# Binding the Strands and Loops of an NTF2 Family Protein

How can a helical binder cover greasy side chains while also satisfying the polar groups among them? That is the problem posed by this nuclear transport factor 2 (NTF2) family protein from Actinokineospora, where aliphatic and aromatic residues share a surface with strand backbone, hydroxyl groups and charges.

Target sequence: MTEINTLIQRWATAEAAGDLPALQEITTPDFTAVGPVGFVLSRDQWLDRYRTGALRTDSITVDDLAVRDHGDTAVAIGRHTMTLAYQGNPTSGEFRVTHLLHRDGHRWRLAGQHLSQIRVPDRARAAQP

Starting minibinder, 89 residues: SEELKRRARELAYRVLERLFDKLRKGEVDVKAMMEEARRLTRELKKYLRPSEIYDLLHDGLSSQIDTVSPEGKFDAFIFFAAAVQELRK

A model of the two together, with the target as the first chain:
């Protein structure tokens, strides 16, 4: 799984650098992103977050990454902790993120991304299971 | 009480209605929007469980999300993220 893990890390690095050429290179032309409240962004709309200067991502930490490889497609699900500033306003969030991956020949690229906001539990469970 | 919970939900609906009026017009001050999300969440926490607040805000945002531009969609996401961050406190 080092190639797909490496691609996810490249994505996180490119987001934190606002690196539009890198983000374009690692995504398919038909890449789409689904946001936590149910909206869909095309690749161009997704890239516009950085192109306009509205978004600065300070860091993305990926934990618990699970990859299922199906040959020419793969699914990567991880827990992402993000810190960012939107229009100069700092914020952070924790998300369950699915990446859909497609291999064109020998190169993996991201074909889709779906974020679900990790919920806050109503009550901490009792200390025992 | 059930009456206080009903009033809390009505407050949320009014805040979201005003938010979407601004989003559709492109008249959003992001700092003010995020602070309003936090204030609303603190008030809702007095009456509702975190899961109820999450569902209320998620459903309220998602029900109108297709009425706004891509920029408005991201603004709504940031509103929701600020609210969820406040829920964790």

All structures and outcomes here are computed predictions about the interface, not measurements. Each candidate carries one mutation in the binder and is compared with the parent sequence, meaning the best design so far.

## Helices 4 and 2 along target residues 86 to 92

The first candidate is Phe74Leu, in helix 4, where the original ring rests against target Arg49, Leu55 and Tyr86. The variant is predicted to bind about as well as the parent sequence, which stays as it is. Leucine loses Leu55 but keeps the other partners, so a smaller hydrophobic group appears sufficient.

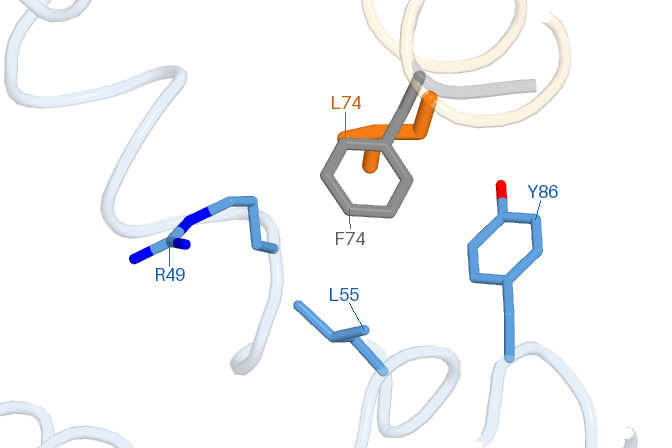
Phe74Leu near target Arg49, Leu55 and Tyr86, with the old side chain gray, the new one orange and target residues blue. In every panel, a dashed line is a polar contact in that particular model; a bond that most other predictions lack is treated as absent in the text.

Gln85Leu, farther along helix 4, replaces an amide that hydrogen bonds to target Ser92. The modelled interface is plausibly less stable, and glutamine stays. Leucine still touches Ser92 but cannot hydrogen bond through its side chain, a likely cause of the decline. Binder Pro50 and Leu87 also lose contact with target Val120.

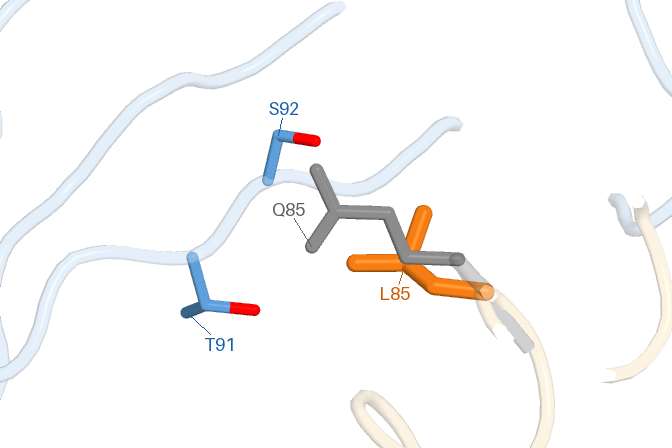
Gln85Leu beside target Thr91 and Ser92.

Phe74His changes the ring that meets target Arg49, Leu55 and Tyr86 to an imidazole. The result is a predicted affinity loss, so phenylalanine remains. Histidine keeps Arg49 and Tyr86, just as leucine does, which suggests that its polarity matters more than the missing Leu55 contact.

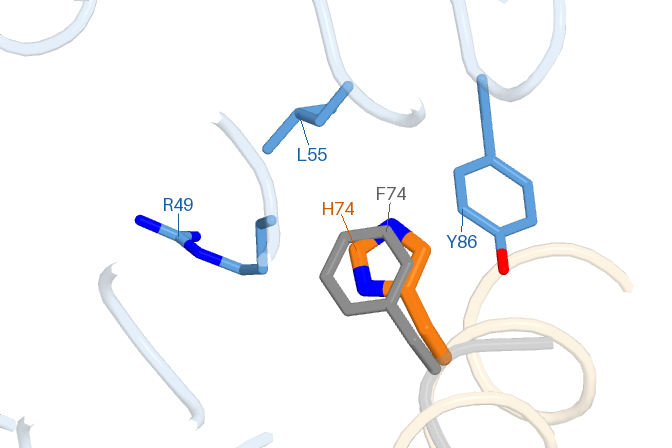
Phe74His with target Arg49, Leu55 and Tyr86.

Lys31Phe alters a helix 2 residue that only grazes target Asn89. Predicted binding is about the same, and the mutation is set aside. Phenylalanine also merely brushes Asn89, probably burying too little surface to matter.

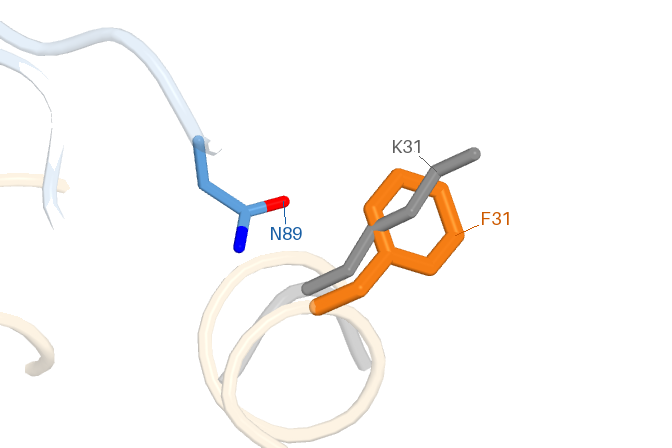
Lys31Phe next to target Asn89.

## Around target Phe39 and Tyr86

Lys73Gln removes a positive charge from helix 4, where lysine lies against target Phe39. The computed interface is plausibly more stable, and this candidate becomes the parent sequence. Glutamine keeps the Phe39 contact and adds a hydrogen bond to the backbone of target Val40. A neutral amide may suit this strand, although contacts also shift elsewhere: binder Ser62 gains target Val37, for example, while binder Tyr54 loses its hydrogen bond to the backbone of target Gln117.

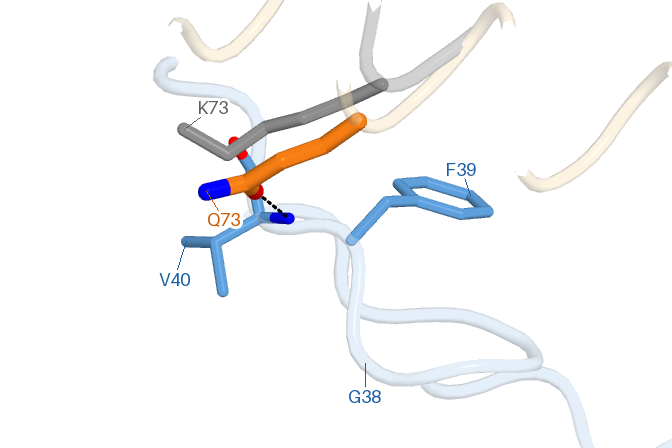
Lys73Gln alongside target Gly38, Phe39 and Val40.

Ile65Val trims one carbon from a helix 3 side chain in contact with target Val37. This variant is expected to bind worse and is dropped. Valine only skims target Val37 and Gly38, so it seems too short to fill the space.

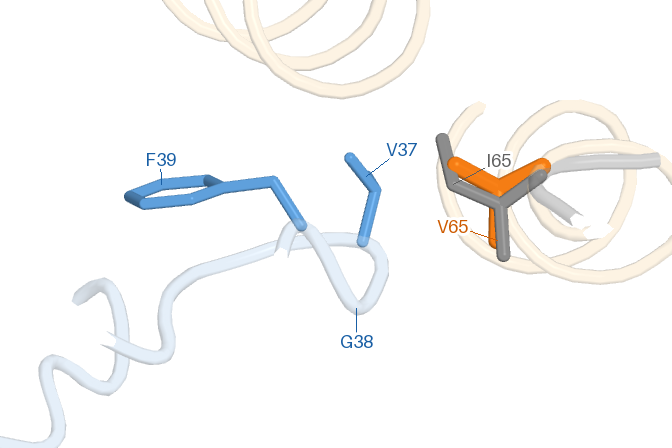
Ile65Val facing target Val37, Gly38 and Phe39.

Phe74Tyr adds a hydroxyl to a ring that, in the current parent sequence, touches target Phe39, Leu41, Arg49 and Tyr86. Predicted affinity is roughly level, and phenylalanine is retained. Tyrosine has the same partners, consistent with the nonpolar surface doing the work.

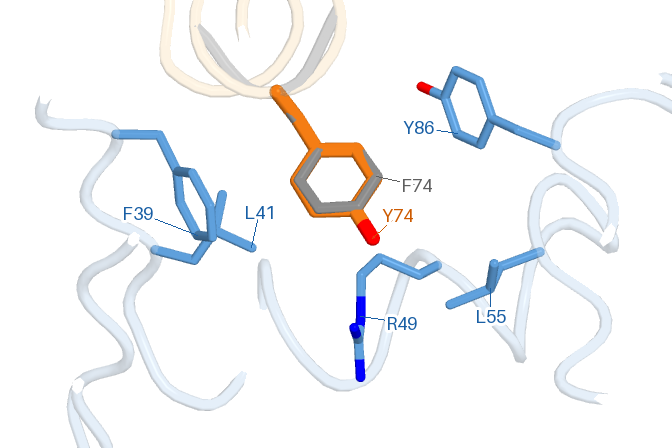
Phe74Tyr among target Phe39, Leu41, Arg49, Leu55 and Tyr86.

Gln73Arg replaces the glutamine that touches target Phe39 and bonds to the Val40 backbone. The modelled interface is plausibly far less stable, so glutamine stays. Arginine keeps both interactions, so these do not explain the drop. Its charge or bulk may be responsible: as with lysine here, binder Lys31, Met34 and Ser62 lack their respective contacts with target Asn89, Thr91 and Val37.

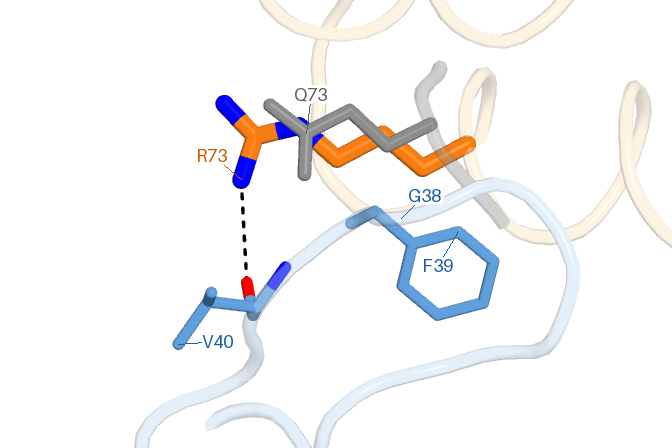
Gln73Arg beside target Gly38, Phe39 and Val40.

Val30Trp enlarges a helix 2 residue nestled against target Tyr86 and Gln87. The variant is predicted to bind far worse and is discarded. Tryptophan keeps Tyr86 but trades Gln87 for target Ala54, suggesting that the indole cannot settle where valine sits.

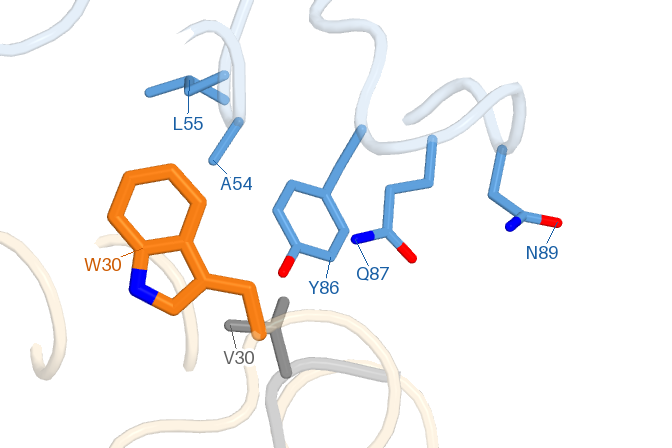
Val30Trp near target Ala54, Tyr86, Gln87 and Asn89.

Ile78Leu moves the branch point of a helix 4 side chain that leans on target Tyr86. The predicted affinity loss is large, and isoleucine remains. Leucine still touches Tyr86, but binder Asp75 loses its hydrogen bond to that tyrosine, and binder Met34 loses target Thr91. Even an isomer can apparently disturb the interactions around it.

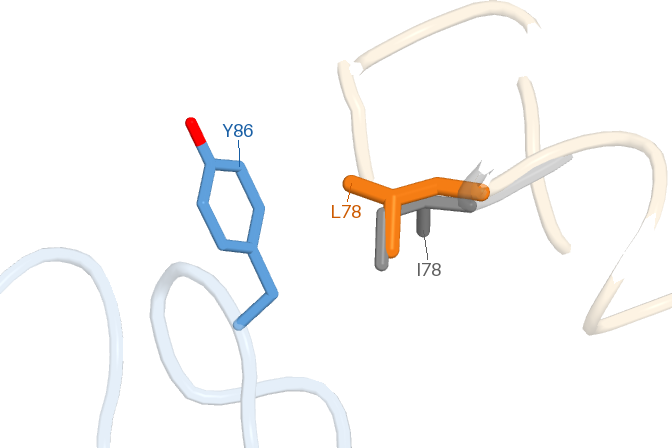
Ile78Leu against target Tyr86.

Ile65Met puts a longer, flexible chain in place of the isoleucine touching target Val37. The computed interface is plausibly as stable as before, leaving the parent sequence unchanged. Methionine reaches both target Val37 and Phe39. Taken with valine, this suggests that reaching Val37 matters, while extra length adds little.

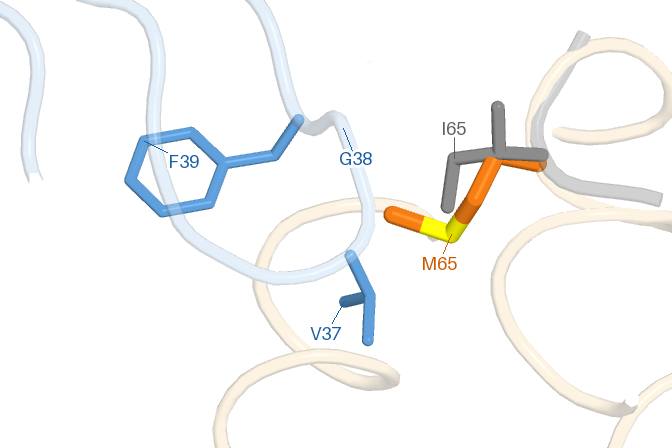
Ile65Met with target Val37, Gly38 and Phe39.

Val30Phe places a phenyl ring where valine meets target Tyr86 and Gln87. Binding is predicted to weaken, so valine stays. The ring keeps both partners, yet binder Lys31 and Met34 lose target Asn89 and Thr91, respectively. Both aromatic replacements point to limited room here.

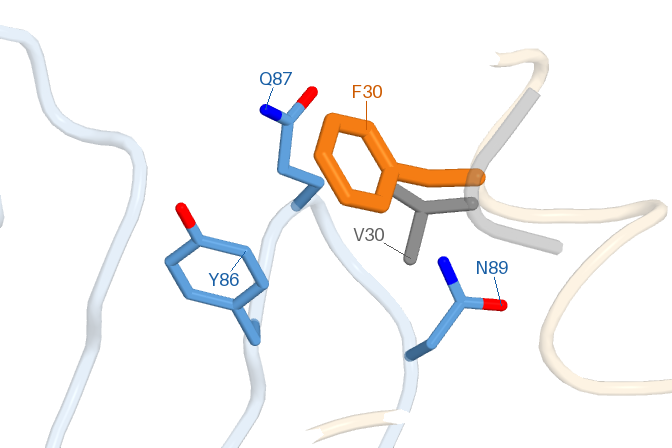
Val30Phe near target Tyr86, Gln87 and Asn89.

## The polar surfaces at target Ser92 and Asp122

Gln85Glu turns an amide, now hydrogen bonded to target Thr91 and Ser92, into a carboxylate. This brings a predicted affinity gain, and the mutation joins Lys73Gln in the parent sequence. Glutamate keeps both bonds, fits against Thr91 and adds a hydrogen bond to the Ser92 backbone. A strong acceptor probably suits this cluster of donors, which would also explain leucine's poorer showing.

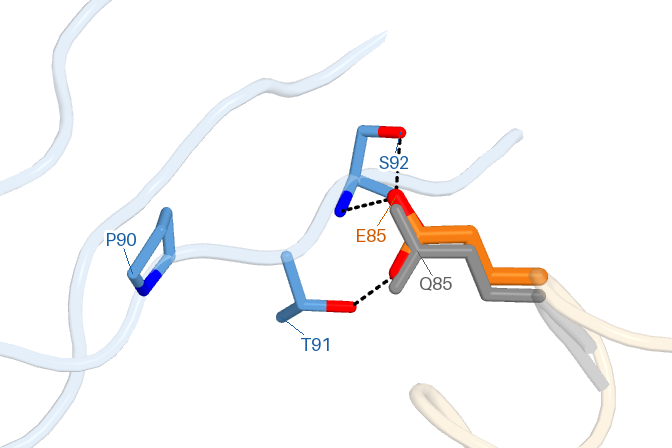
Gln85Glu alongside target Pro90, Thr91 and Ser92.

Ser51Trp changes a helix 3 serine that hydrogen bonds to target Asp122 and, through its own backbone, to target Arg119. Modelled stability is plausibly about the same, and serine is kept. Tryptophan gives up those bonds to lie against target Pro121, Arg123 and Ala126. Binder Arg49 loses its salt bridge to Asp122 while binder Asp55 gains one to Arg123, so the changes may cancel.

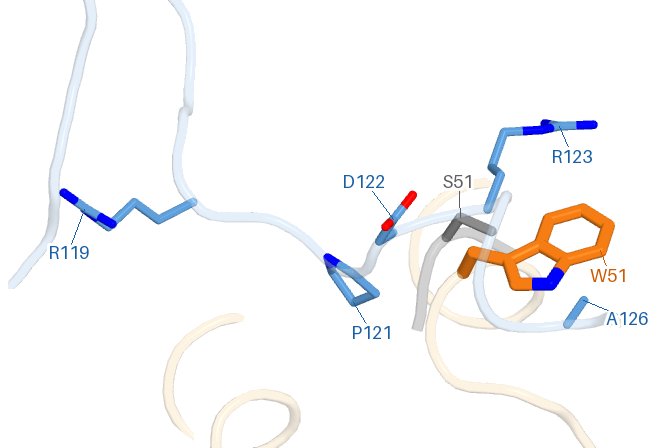
Ser51Trp among target Arg119, Pro121, Asp122, Arg123 and Ala126.

## Target residues 36 to 40

Gln73Met swaps a thioether for the amide that lies by target Phe39 and bonds to the Val40 backbone. The variant is expected to bind worse and is not kept. Methionine holds Phe39 but loses the hydrogen bond, and binder Phe74 slips off Phe39. The four residues seen here suggest that neutrality and hydrogen bonding are needed together.

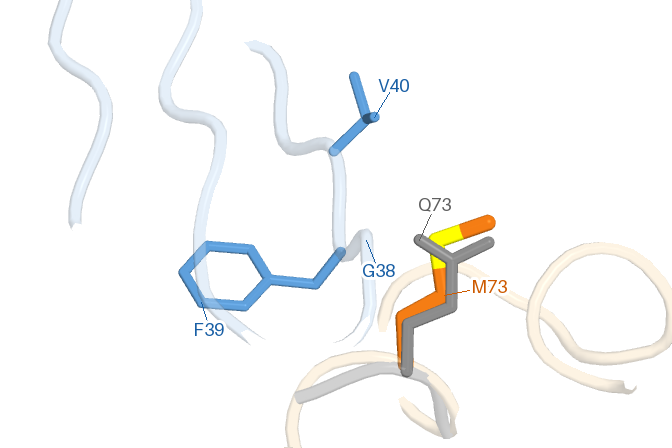
Gln73Met next to target Gly38, Phe39 and Val40.

Phe80Leu shrinks a helix 4 residue touching target Pro36, Val37 and Gln117. Predicted affinity is about even, and the parent sequence stands. Leucine makes only glancing contact with Val37, so the ring may contribute less than its contacts imply.

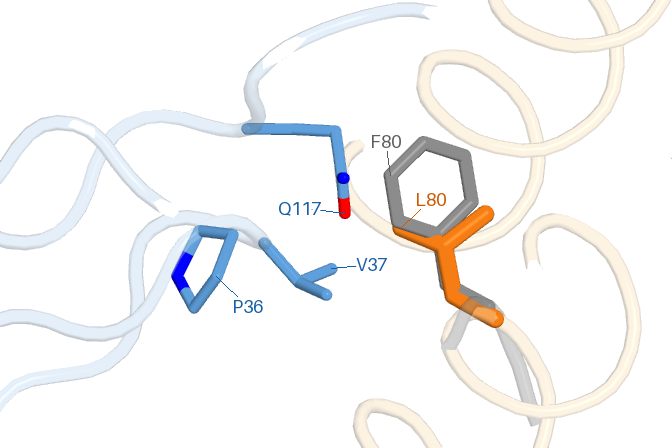
Phe80Leu facing target Pro36, Val37 and Gln117.

Leu61Glu introduces a charge in helix 3, where leucine sits against target Val37. The interface is predicted to be far less stable, and leucine stays. The variant cannot be placed reliably on the target, so its contacts are unknown. One reasonable explanation is the cost of stripping water from a carboxylate beside a nonpolar valine.

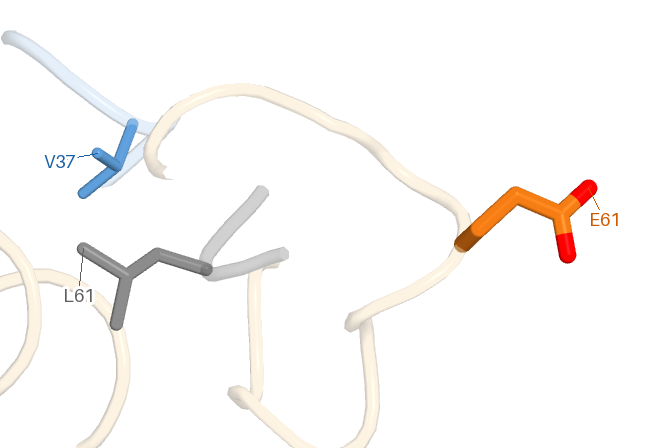
Leu61Glu near target Val37, with the variant laid onto the pose of the parent sequence.

## Helix 4 against target residues 82 to 95

Asp75Glu lengthens an acidic side chain that hydrogen bonds to target Tyr86. The variant is predicted to bind better and becomes the parent sequence. Glutamate preserves the bond and also rests against the tyrosine. The extra methylene likely adds close contact at no cost to the polar interaction.

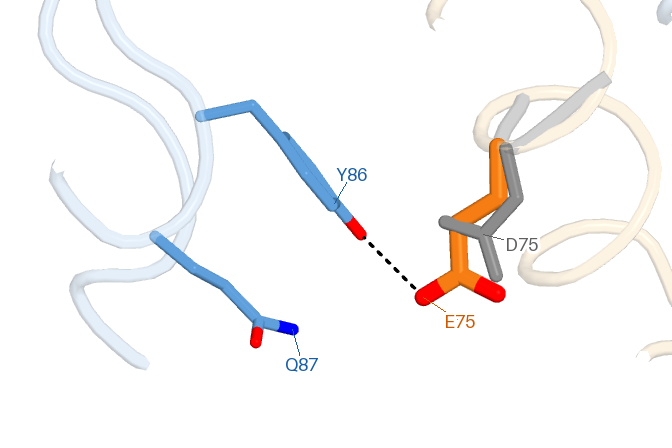
Asp75Glu beside target Tyr86 and Gln87.

Ala81Tyr puts a large ring where alanine scarcely reaches target Thr91 and Ser92. Predicted affinity falls sharply, and alanine is retained. Tyrosine hydrogen bonds to the backbones of target Met82 and Gly93 and touches target Leu84, Thr91, Ser92, Gly93 and Phe95. These added contacts do not explain the loss, though crowding is a possibility.

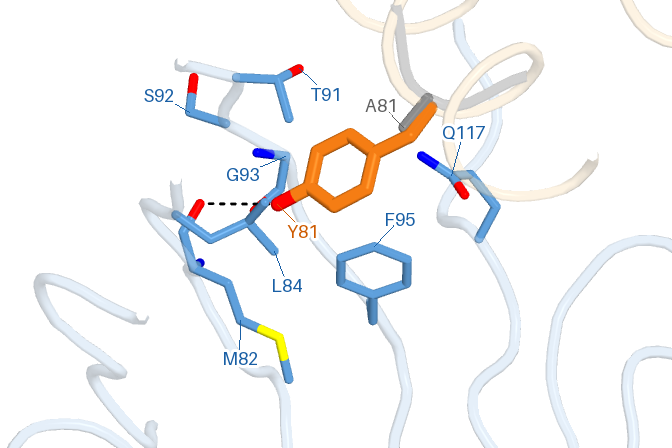
Ala81Tyr among target Met82, Leu84, Thr91, Ser92, Gly93 and Phe95.

## The whole interface

The best design carries Lys73Gln, Asp75Glu and Gln85Glu, all in helix 4. It is predicted to bind far better than the starting design, and its interface is modelled with confidence.

Final sequence: SEELKRRARELAYRVLERLFDKLRKGEVDVKAMMEEARRLTRELKKYLRPSEIYDLLHDGLSSQIDTVSPEGQFEAFIFFAAAVEELRK

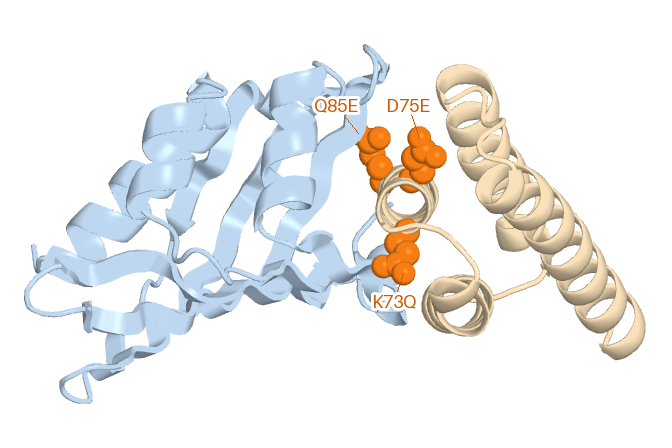
The final complex, with the target pale blue, the binder pale orange and the side chains from Lys73Gln, Asp75Glu and Gln85Glu as orange spheres.

The predictions favor a hydrophobic face with well-matched polar groups. On the binder, position 73 prefers a neutral amide for the backbone of target Val40, position 75 a glutamate for target Tyr86, and position 85 a glutamate for target Thr91 and Ser92.

Binder positions 61 and 65 favor nonpolar chains long enough to reach target Val37. Around target Tyr86, the preferences are a compact valine at binder position 30, isoleucine at 78, and phenylalanine, tyrosine or leucine at 74. Binder Phe77 covers target Pro36, Phe39 and Phe95, while binder Arg49 and Asp55 form salt bridges with target Asp122 and Arg119, although no candidate tests these positions.

In the binder, the predictions argue against aromatic bulk at 30 or 81, a carboxylate at 61, a shorter chain at 65, positive charge at 73, histidine at 74, leucine at 78, and nonpolar replacements for the hydrogen bonding groups at 73 and 85.